Side-chain changes in a minibinder against a UPF0102 protein

The target was the UPF0102 protein SAMN04488035_0872 from Actinomycetes.

Target sequence: MRAKDAVGQYGERTAARFLEDCGYALVARNWRGTGGELDIVALDGDEVVVVEVKTRTSTAFGHPAQAVTPRKLARLRRLAGEWLTTYEPYVASVRIDVVAVTAQRQGRAVVEHLVGVC

Starting binder sequence: SMLEVARGMSEDERIKAILKVWRYIRANPNEETDELRRLFREAVRTKSSEDLGALLDKYYELTA

Folding the sequences together gives this model.
């Protein structure tokens, strides 16, 4: 197992717990669509939310949550549309969120939640 | 009892079942679905066949 895979898995578990603590109902994780996957699909009340998880380690200063590039956002929108067509055709749109997890050597991860980046 | 049905569900079937209940909850935001909403949160949290079965039993009771 590569170290980046382990850090990514930690970040996804951390994000999932954070979202559950916020009251989200997680209905899918690592969902594979055509040409990619969605990290988390969740329900926030009446909304379907696709959550992209960004994970990093911090050594001194930490970094702000990474913005999703236009190309990545377009891919997420396409995959989210595929998910909706497959599972929830009555919902016209999906909210896309980012959860940025900064792993610490000790102590709790720093979690930033960017709601509705598109 | 929907326990044995839930035990036989694929991940895809489980997602579809969960979303069927979610659609019903959205359409019926009233006290009659209070227990269904509680069971919904538990089934999604635990992902167990026991909780999914209990959720579906309640759903079919309400929609019979």
């Amino acid at each position: 197992m590569r170290a980046k895979d382990a850090v990514g898995q930690y970040g996804e578990r951390t994000a999932a717990r954070f979202l559950e603590d916020c009251g989200y109902a997680l209905v899918a994780r690592n969902w594979r669509g055509t040409g990619g996957e969605l990290d988390i699909v969740a329900l926030d009340g009446d909304e379907v939310v696709v959550v992209e998880v960004k994970t990093r380690t911090s050594t001194a200063f930490g970094h702000p949550a990474q913005a999703v590039t236009p190309r990545k956002l377009a891919r997420l929108r396409r995959l989210a549309g595929e998910w909706l067509t497959t599972y929830e055709p009555y919902v016209a749109s999906v909210r896309i969120d980012v959860v940025a997890v900064t792993a610490q050597r000790q102590g709790r991860a720093v979690v930033e939640h960017l709601v509705g980046v598109c | 009892s929907m326990l044995e049905v839930a035990r036989g569900m694929s991940e895809d079937e489980r997602i579809k079942a969960i979303l069927k209940v979610w659609r019903y909850i959205r359409a019926n935001p009233n006290e009659e679905t209070d227990e269904l909403r509680r069971l919904f949160r538990e089934a999604v949290r635990t992902k167990s066949s026991e909780d999914l079965g209990a959720l579906l039993d309640k759903y079919y009771e309400l929609t019979a």

Every structure and binding outcome described here was predicted by computation, and none was measured.

Trial 1 changed the binder's R to V at position 14, I to M at position 18 and R to K at position 23, and predicted affinity stayed about level. V14 remained off the interface, M18 made fuller contact with target V27, and K23 traded a salt bridge with target E88 for packing against target Y90. The starting design remained the parent, the base for further changes.

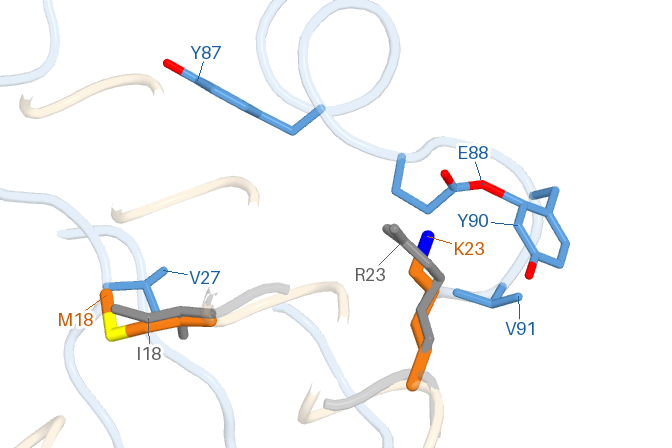
R to K at position 23 and I to M at position 18, with old side chains gray, new ones orange and target residues, including V27, E88 and Y90, blue. These views use one predicted model apiece and draw its polar contacts as dashes; the discussion ignores those that don't recur across predictions.

Trial 2 combined L to F at position 19, W to H at position 22 and R to A at position 26, and was predicted to impair binding severely. In the parent, L19 lay against target L43, W83 and Y87, W22 against a patch including L43, V48 and V91, and R26 against D46. The variant could not be placed reliably, perhaps because this largely hydrophobic cluster was disrupted.

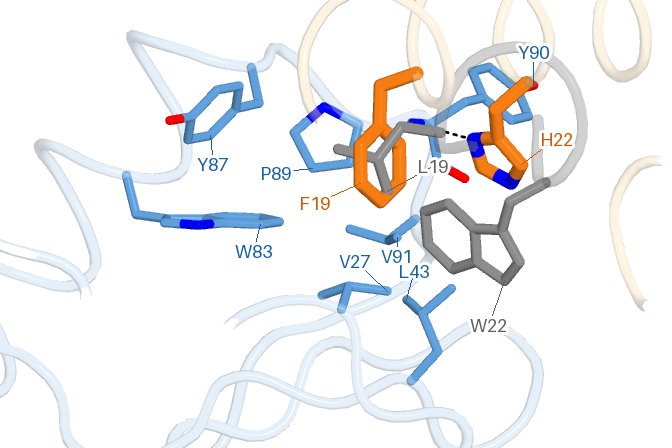
W to H at position 22 and L to F at position 19, near target L43, W83 and Y87.

In trial 3, with I to K at position 18, L to S at position 19 and V to I at position 44, predicted affinity decreased sharply. No dependable binding arrangement emerged. A charge beside target V27 and a small polar group facing target L43 and W83 would both suit this greasy surface poorly, though neither was tested alone.

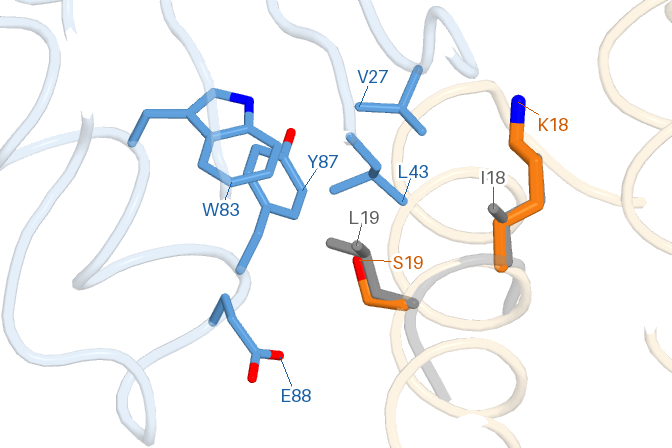
L to S at position 19 and I to K at position 18, overlaid on the parent's pose near target V27, L43 and W83.

Trial 4, D to E at position 57, left the modelled interface much as it was. Neither side chain, on the binder's fourth helix, made lasting contact with the target.

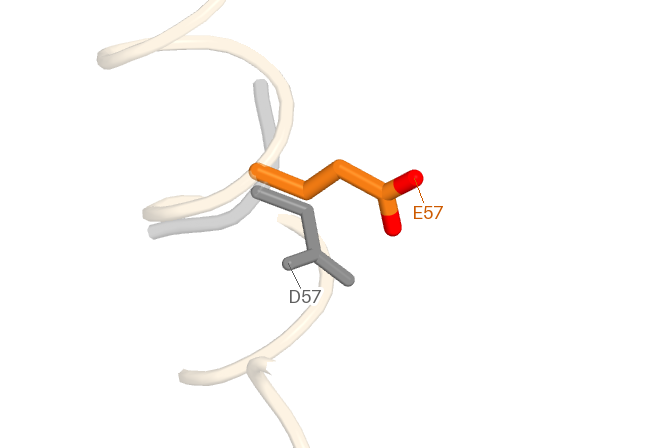
D to E at position 57, with no target residue close enough to draw.

Changing R to F at position 26 in trial 5 made little difference to predicted affinity. The ring kept the arginine's contact with target D46 and added G45, suggesting that a positive charge was dispensable here in this parent.

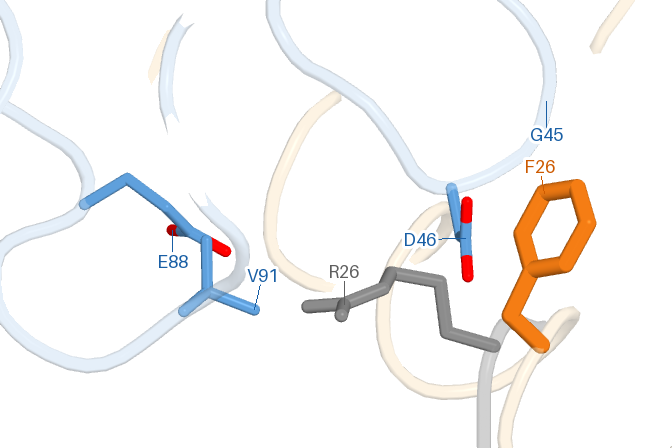
R to F at position 26, beside target G45 and D46.

In trial 6, W to M at position 22 made the modelled interface deteriorate greatly. From the binder's second helix, tryptophan had touched target L43, D46, V48, E88 and V91 and hydrogen-bonded to the G45 backbone. Methionine reached only target L43 and P89, and binder R23 lost its salt bridge. A slim, flexible side chain with no hydrogen-bond donor apparently could not replace the broad indole.

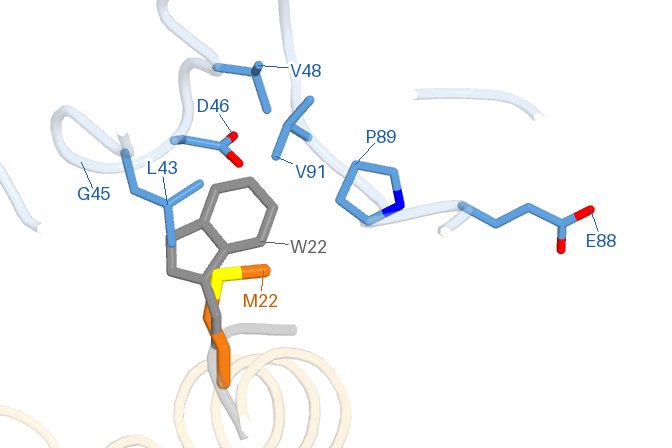
W to M at position 22, among target L43, G45, V48 and P89.

Trial 7 changed R to A at position 23 and was predicted to improve binding. The salt bridge to target E88 disappeared, and alanine made no steady contact of its own. However, binder L19 now packed against target P89, and binder R26 hydrogen-bonded to that proline's backbone. Removing the long arginine may have let this target loop settle closer, outweighing the ion pair. This design became the parent.

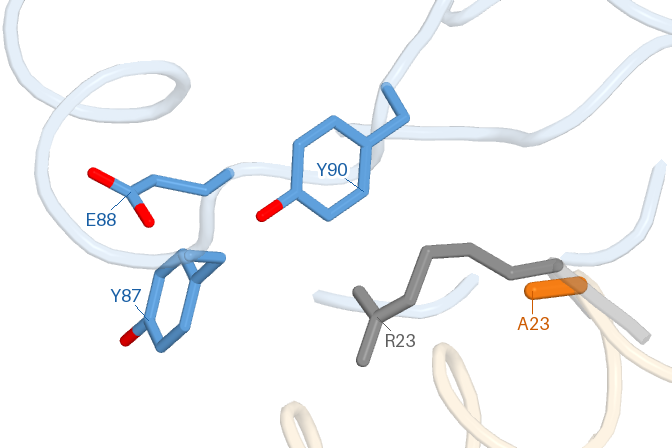
R to A at position 23, near target Y87, E88 and Y90.

Trial 8 brought K to M at position 16, W to N at position 22 and R to L at position 41, and predicted affinity decreased. N22 kept the hydrogen bond to target G45 but packed only against L43, suggesting that the bond alone cannot stand in for the ring. M16 also just grazed target Y87, and L41 lost the arginine's hold on target G23, so the cause may have been shared.

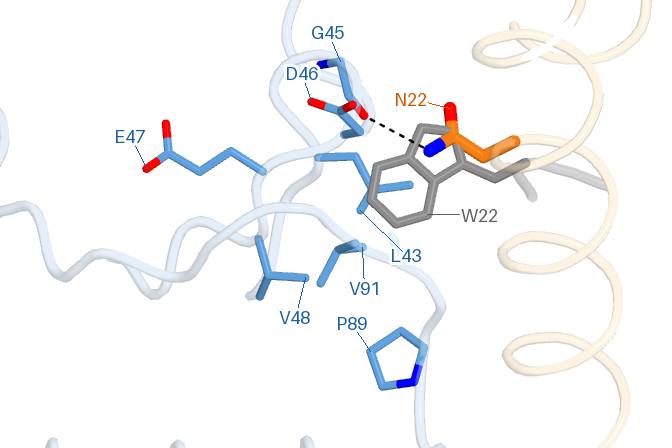
W to N at position 22, with target L43, G45, V48 and V91.

With I to M at position 18 and L to Y at position 19, trial 9 was predicted to impair binding heavily. The binder found no convincing position on the target. Since M18 had been tolerated in trial 1, the likelier cause was tyrosine, perhaps too bulky or polar for the leucine's place among target L43, W83, Y87 and P89.

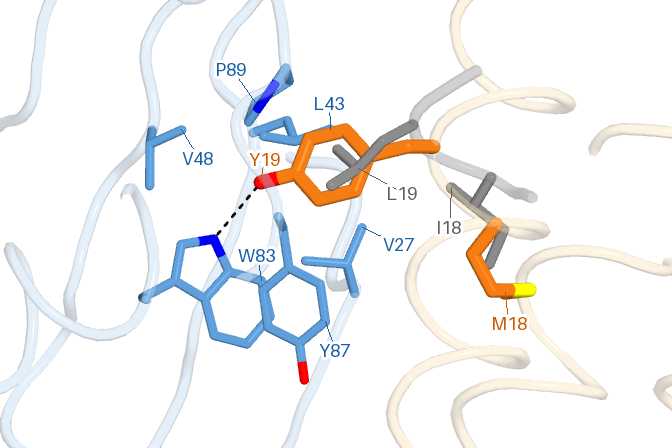
L to Y at position 19 and I to M at position 18, near target V27, L43, W83 and Y87.

Trial 10 changed E to V at position 42, V to A at position 44 and Y to F at position 60, with no clear shift in predicted affinity. Positions 42 and 60 lay off the interface, while A44 kept target A25 but lost L26. New contacts, including a salt bridge from binder R45 to target E20, may have compensated.

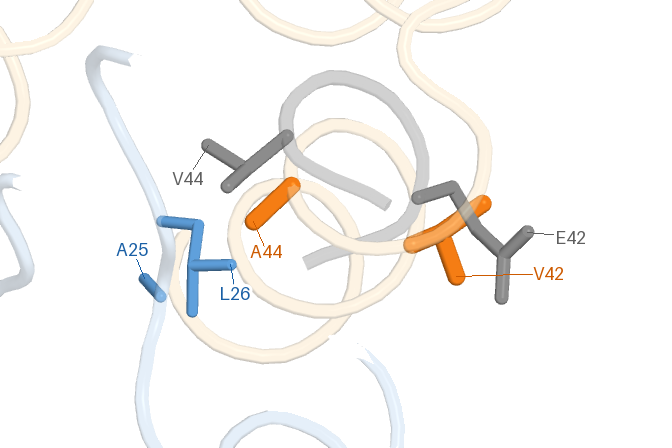
V to A at position 44 and E to V at position 42, with target A25 and L26.

R to N at position 45, in trial 11, was predicted to leave binding essentially unchanged. The arginine had only brushed target E20, so there was probably little to lose when asparagine fell short of it.

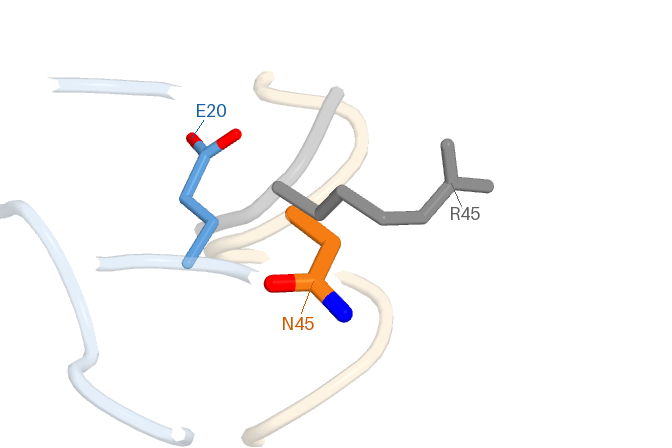
R to N at position 45, near target E20.

Trial 12 paired E to D at position 11 with K to Y at position 16, and the modelled interface deteriorated. Position 11 stayed out of contact, while Y16 still lay against target Y87 and added a hydrogen bond to the T86 backbone. Binder R41 lost its bond to target G23, but that had happened harmlessly in trial 10, so the contacts do not readily explain the result.

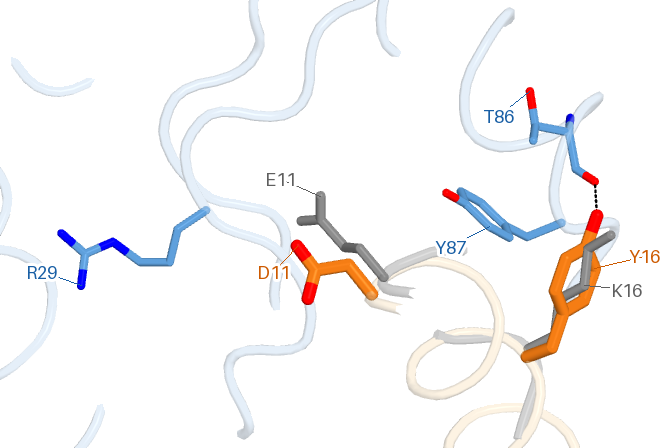
K to Y at position 16 and E to D at position 11, with target R29, T86 and Y87.

When trial 13 changed R to V at both positions 41 and 45, predicted affinity decreased. V41, on the third helix, lost the packing and backbone hydrogen bond to target G23, whereas position 45 still only skimmed target E20. Valine's short reach at 41 is a plausible cause, as is its modest preference for helices.

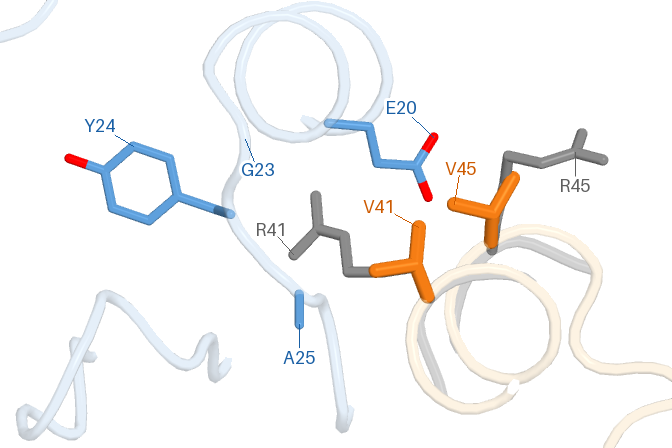
R to V at positions 41 and 45, near target E20 and G23.

Trial 14, K to V at position 47, left predicted affinity about the same. This binder loop residue gave up its hydrogen bond to the backbone of target L26, which suggests that the bond contributed little.

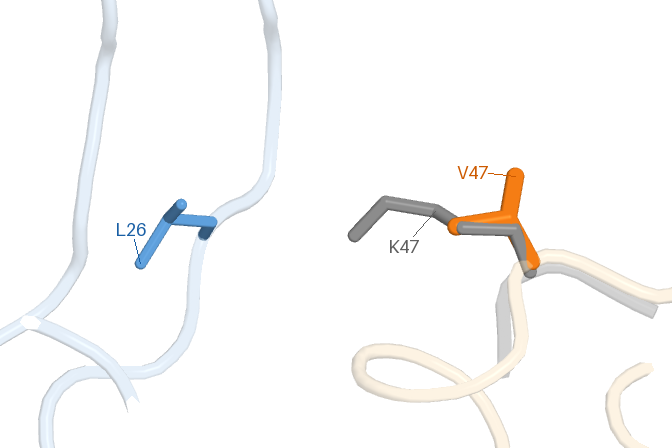
K to V at position 47, beside target L26.

In trial 15, with A to Q at position 23, I to L at position 25 and P to K at position 29, the modelled interface improved. None of the old residues had held a target contact, nor did L25. Q23 packed against target P89 and Y90 and hydrogen-bonded to the P89 backbone, while K29, in a binder loop, formed a salt bridge with target D46. Either could account for the gain, and all three changes passed into the new parent.

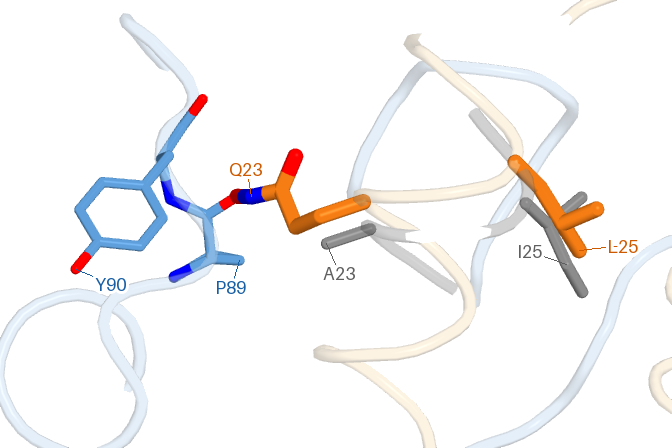
A to Q at position 23 and I to L at position 25, with target P89 and Y90.

Trial 16 changed R to G at position 26 and K to F at position 47, and predicted affinity decreased steeply, leaving no trustworthy model of the complex. R26 had packed against target D46 and bonded to the Y90 backbone. Glycine would remove those side-chain contacts and could loosen the helix. Losing K47's bond to target L26 had been tolerated before, although a bulky ring there might also have hurt.

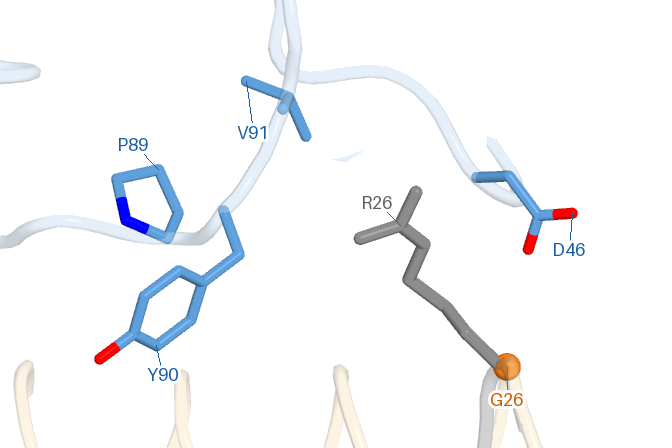
R to G at position 26, overlaid on the parent's pose near target D46 and Y90.

Together, A to E at position 27 and R to Y at position 41 were predicted to improve binding in trial 17. Position 27 stayed clear of the target. R41 no longer made a steady contact in this parent, whereas Y41 lay against target A25. Covering that small nonpolar residue with a ring probably helped, even though binder Q23 lost its bond to target P89. Both changes were carried forward.

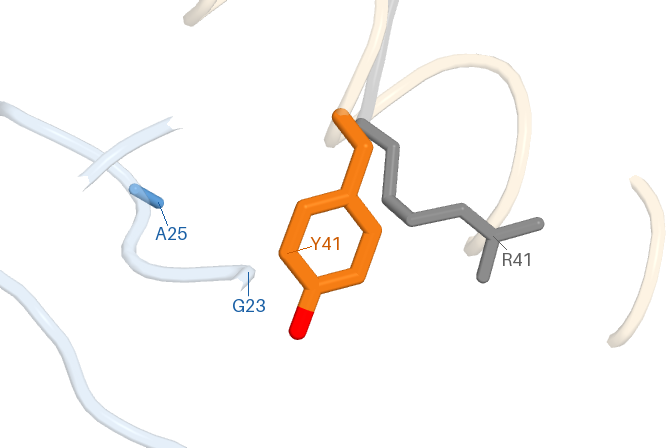
R to Y at position 41, with target G23 and A25.

Trial 18 changed K to V at position 16 and W to A at position 22, and the modelled interface deteriorated badly. V16 still packed against target Y87, but A22 retained only a glancing contact with target L43, and binder K29 lost its salt bridge. As in trial 6, the missing indole was the likely cause.

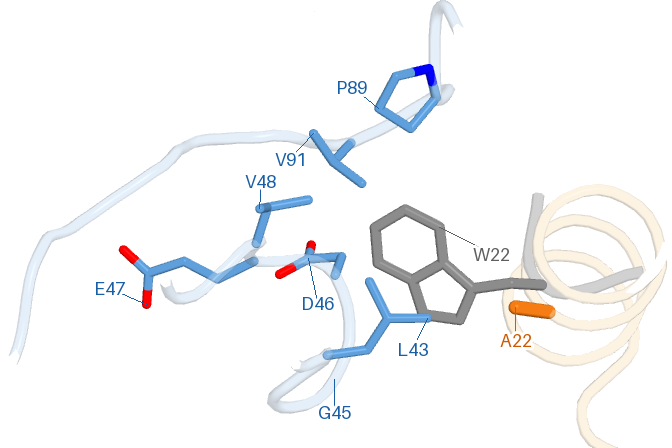
W to A at position 22, among target L43, G45, V48 and V91.

The best design came from trial 17, with predicted binding far better than at the start and a confidently modelled interface. It carried Q23, L25, E27, K29 and Y41.

Final binder sequence: SMLEVARGMSEDERIKAILKVWQYLRENKNEETDELRRLFYEAVRTKSSEDLGALLDKYYELTA

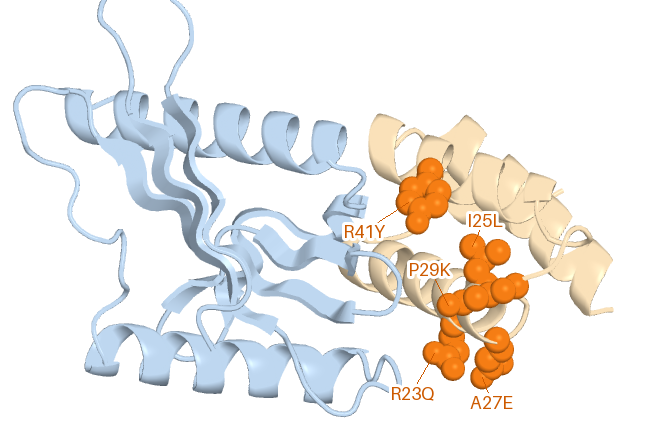
The final complex, with the target pale blue, the binder pale orange and side chains that differ from the start as orange spheres.

The predictions favored a binder whose second helix presents leucine at 19 to target L43, W83, Y87 and P89, and tryptophan at 22 to target L43, V48, V91 and the G45 backbone. Beside them, binder D12, I15 and K16 gathered around target Y87. At the rim, the preferred combination was glutamine at 23 against target Y90, arginine at 26 reaching the backbone of target P89 and Y90, lysine at 29 paired with target D46, and tyrosine at 41 joining binder V44 over target A25. Several of these arrived in company, so their separate worth is uncertain.

The models argued most clearly against replacing W22, and they preferred alanine to arginine at 23 despite the lost salt bridge. Aromatic or small polar residues at 19, glycine at 26, tyrosine at 16 and valines at 41 and 45 also looked best avoided, though each was seen only alongside other changes.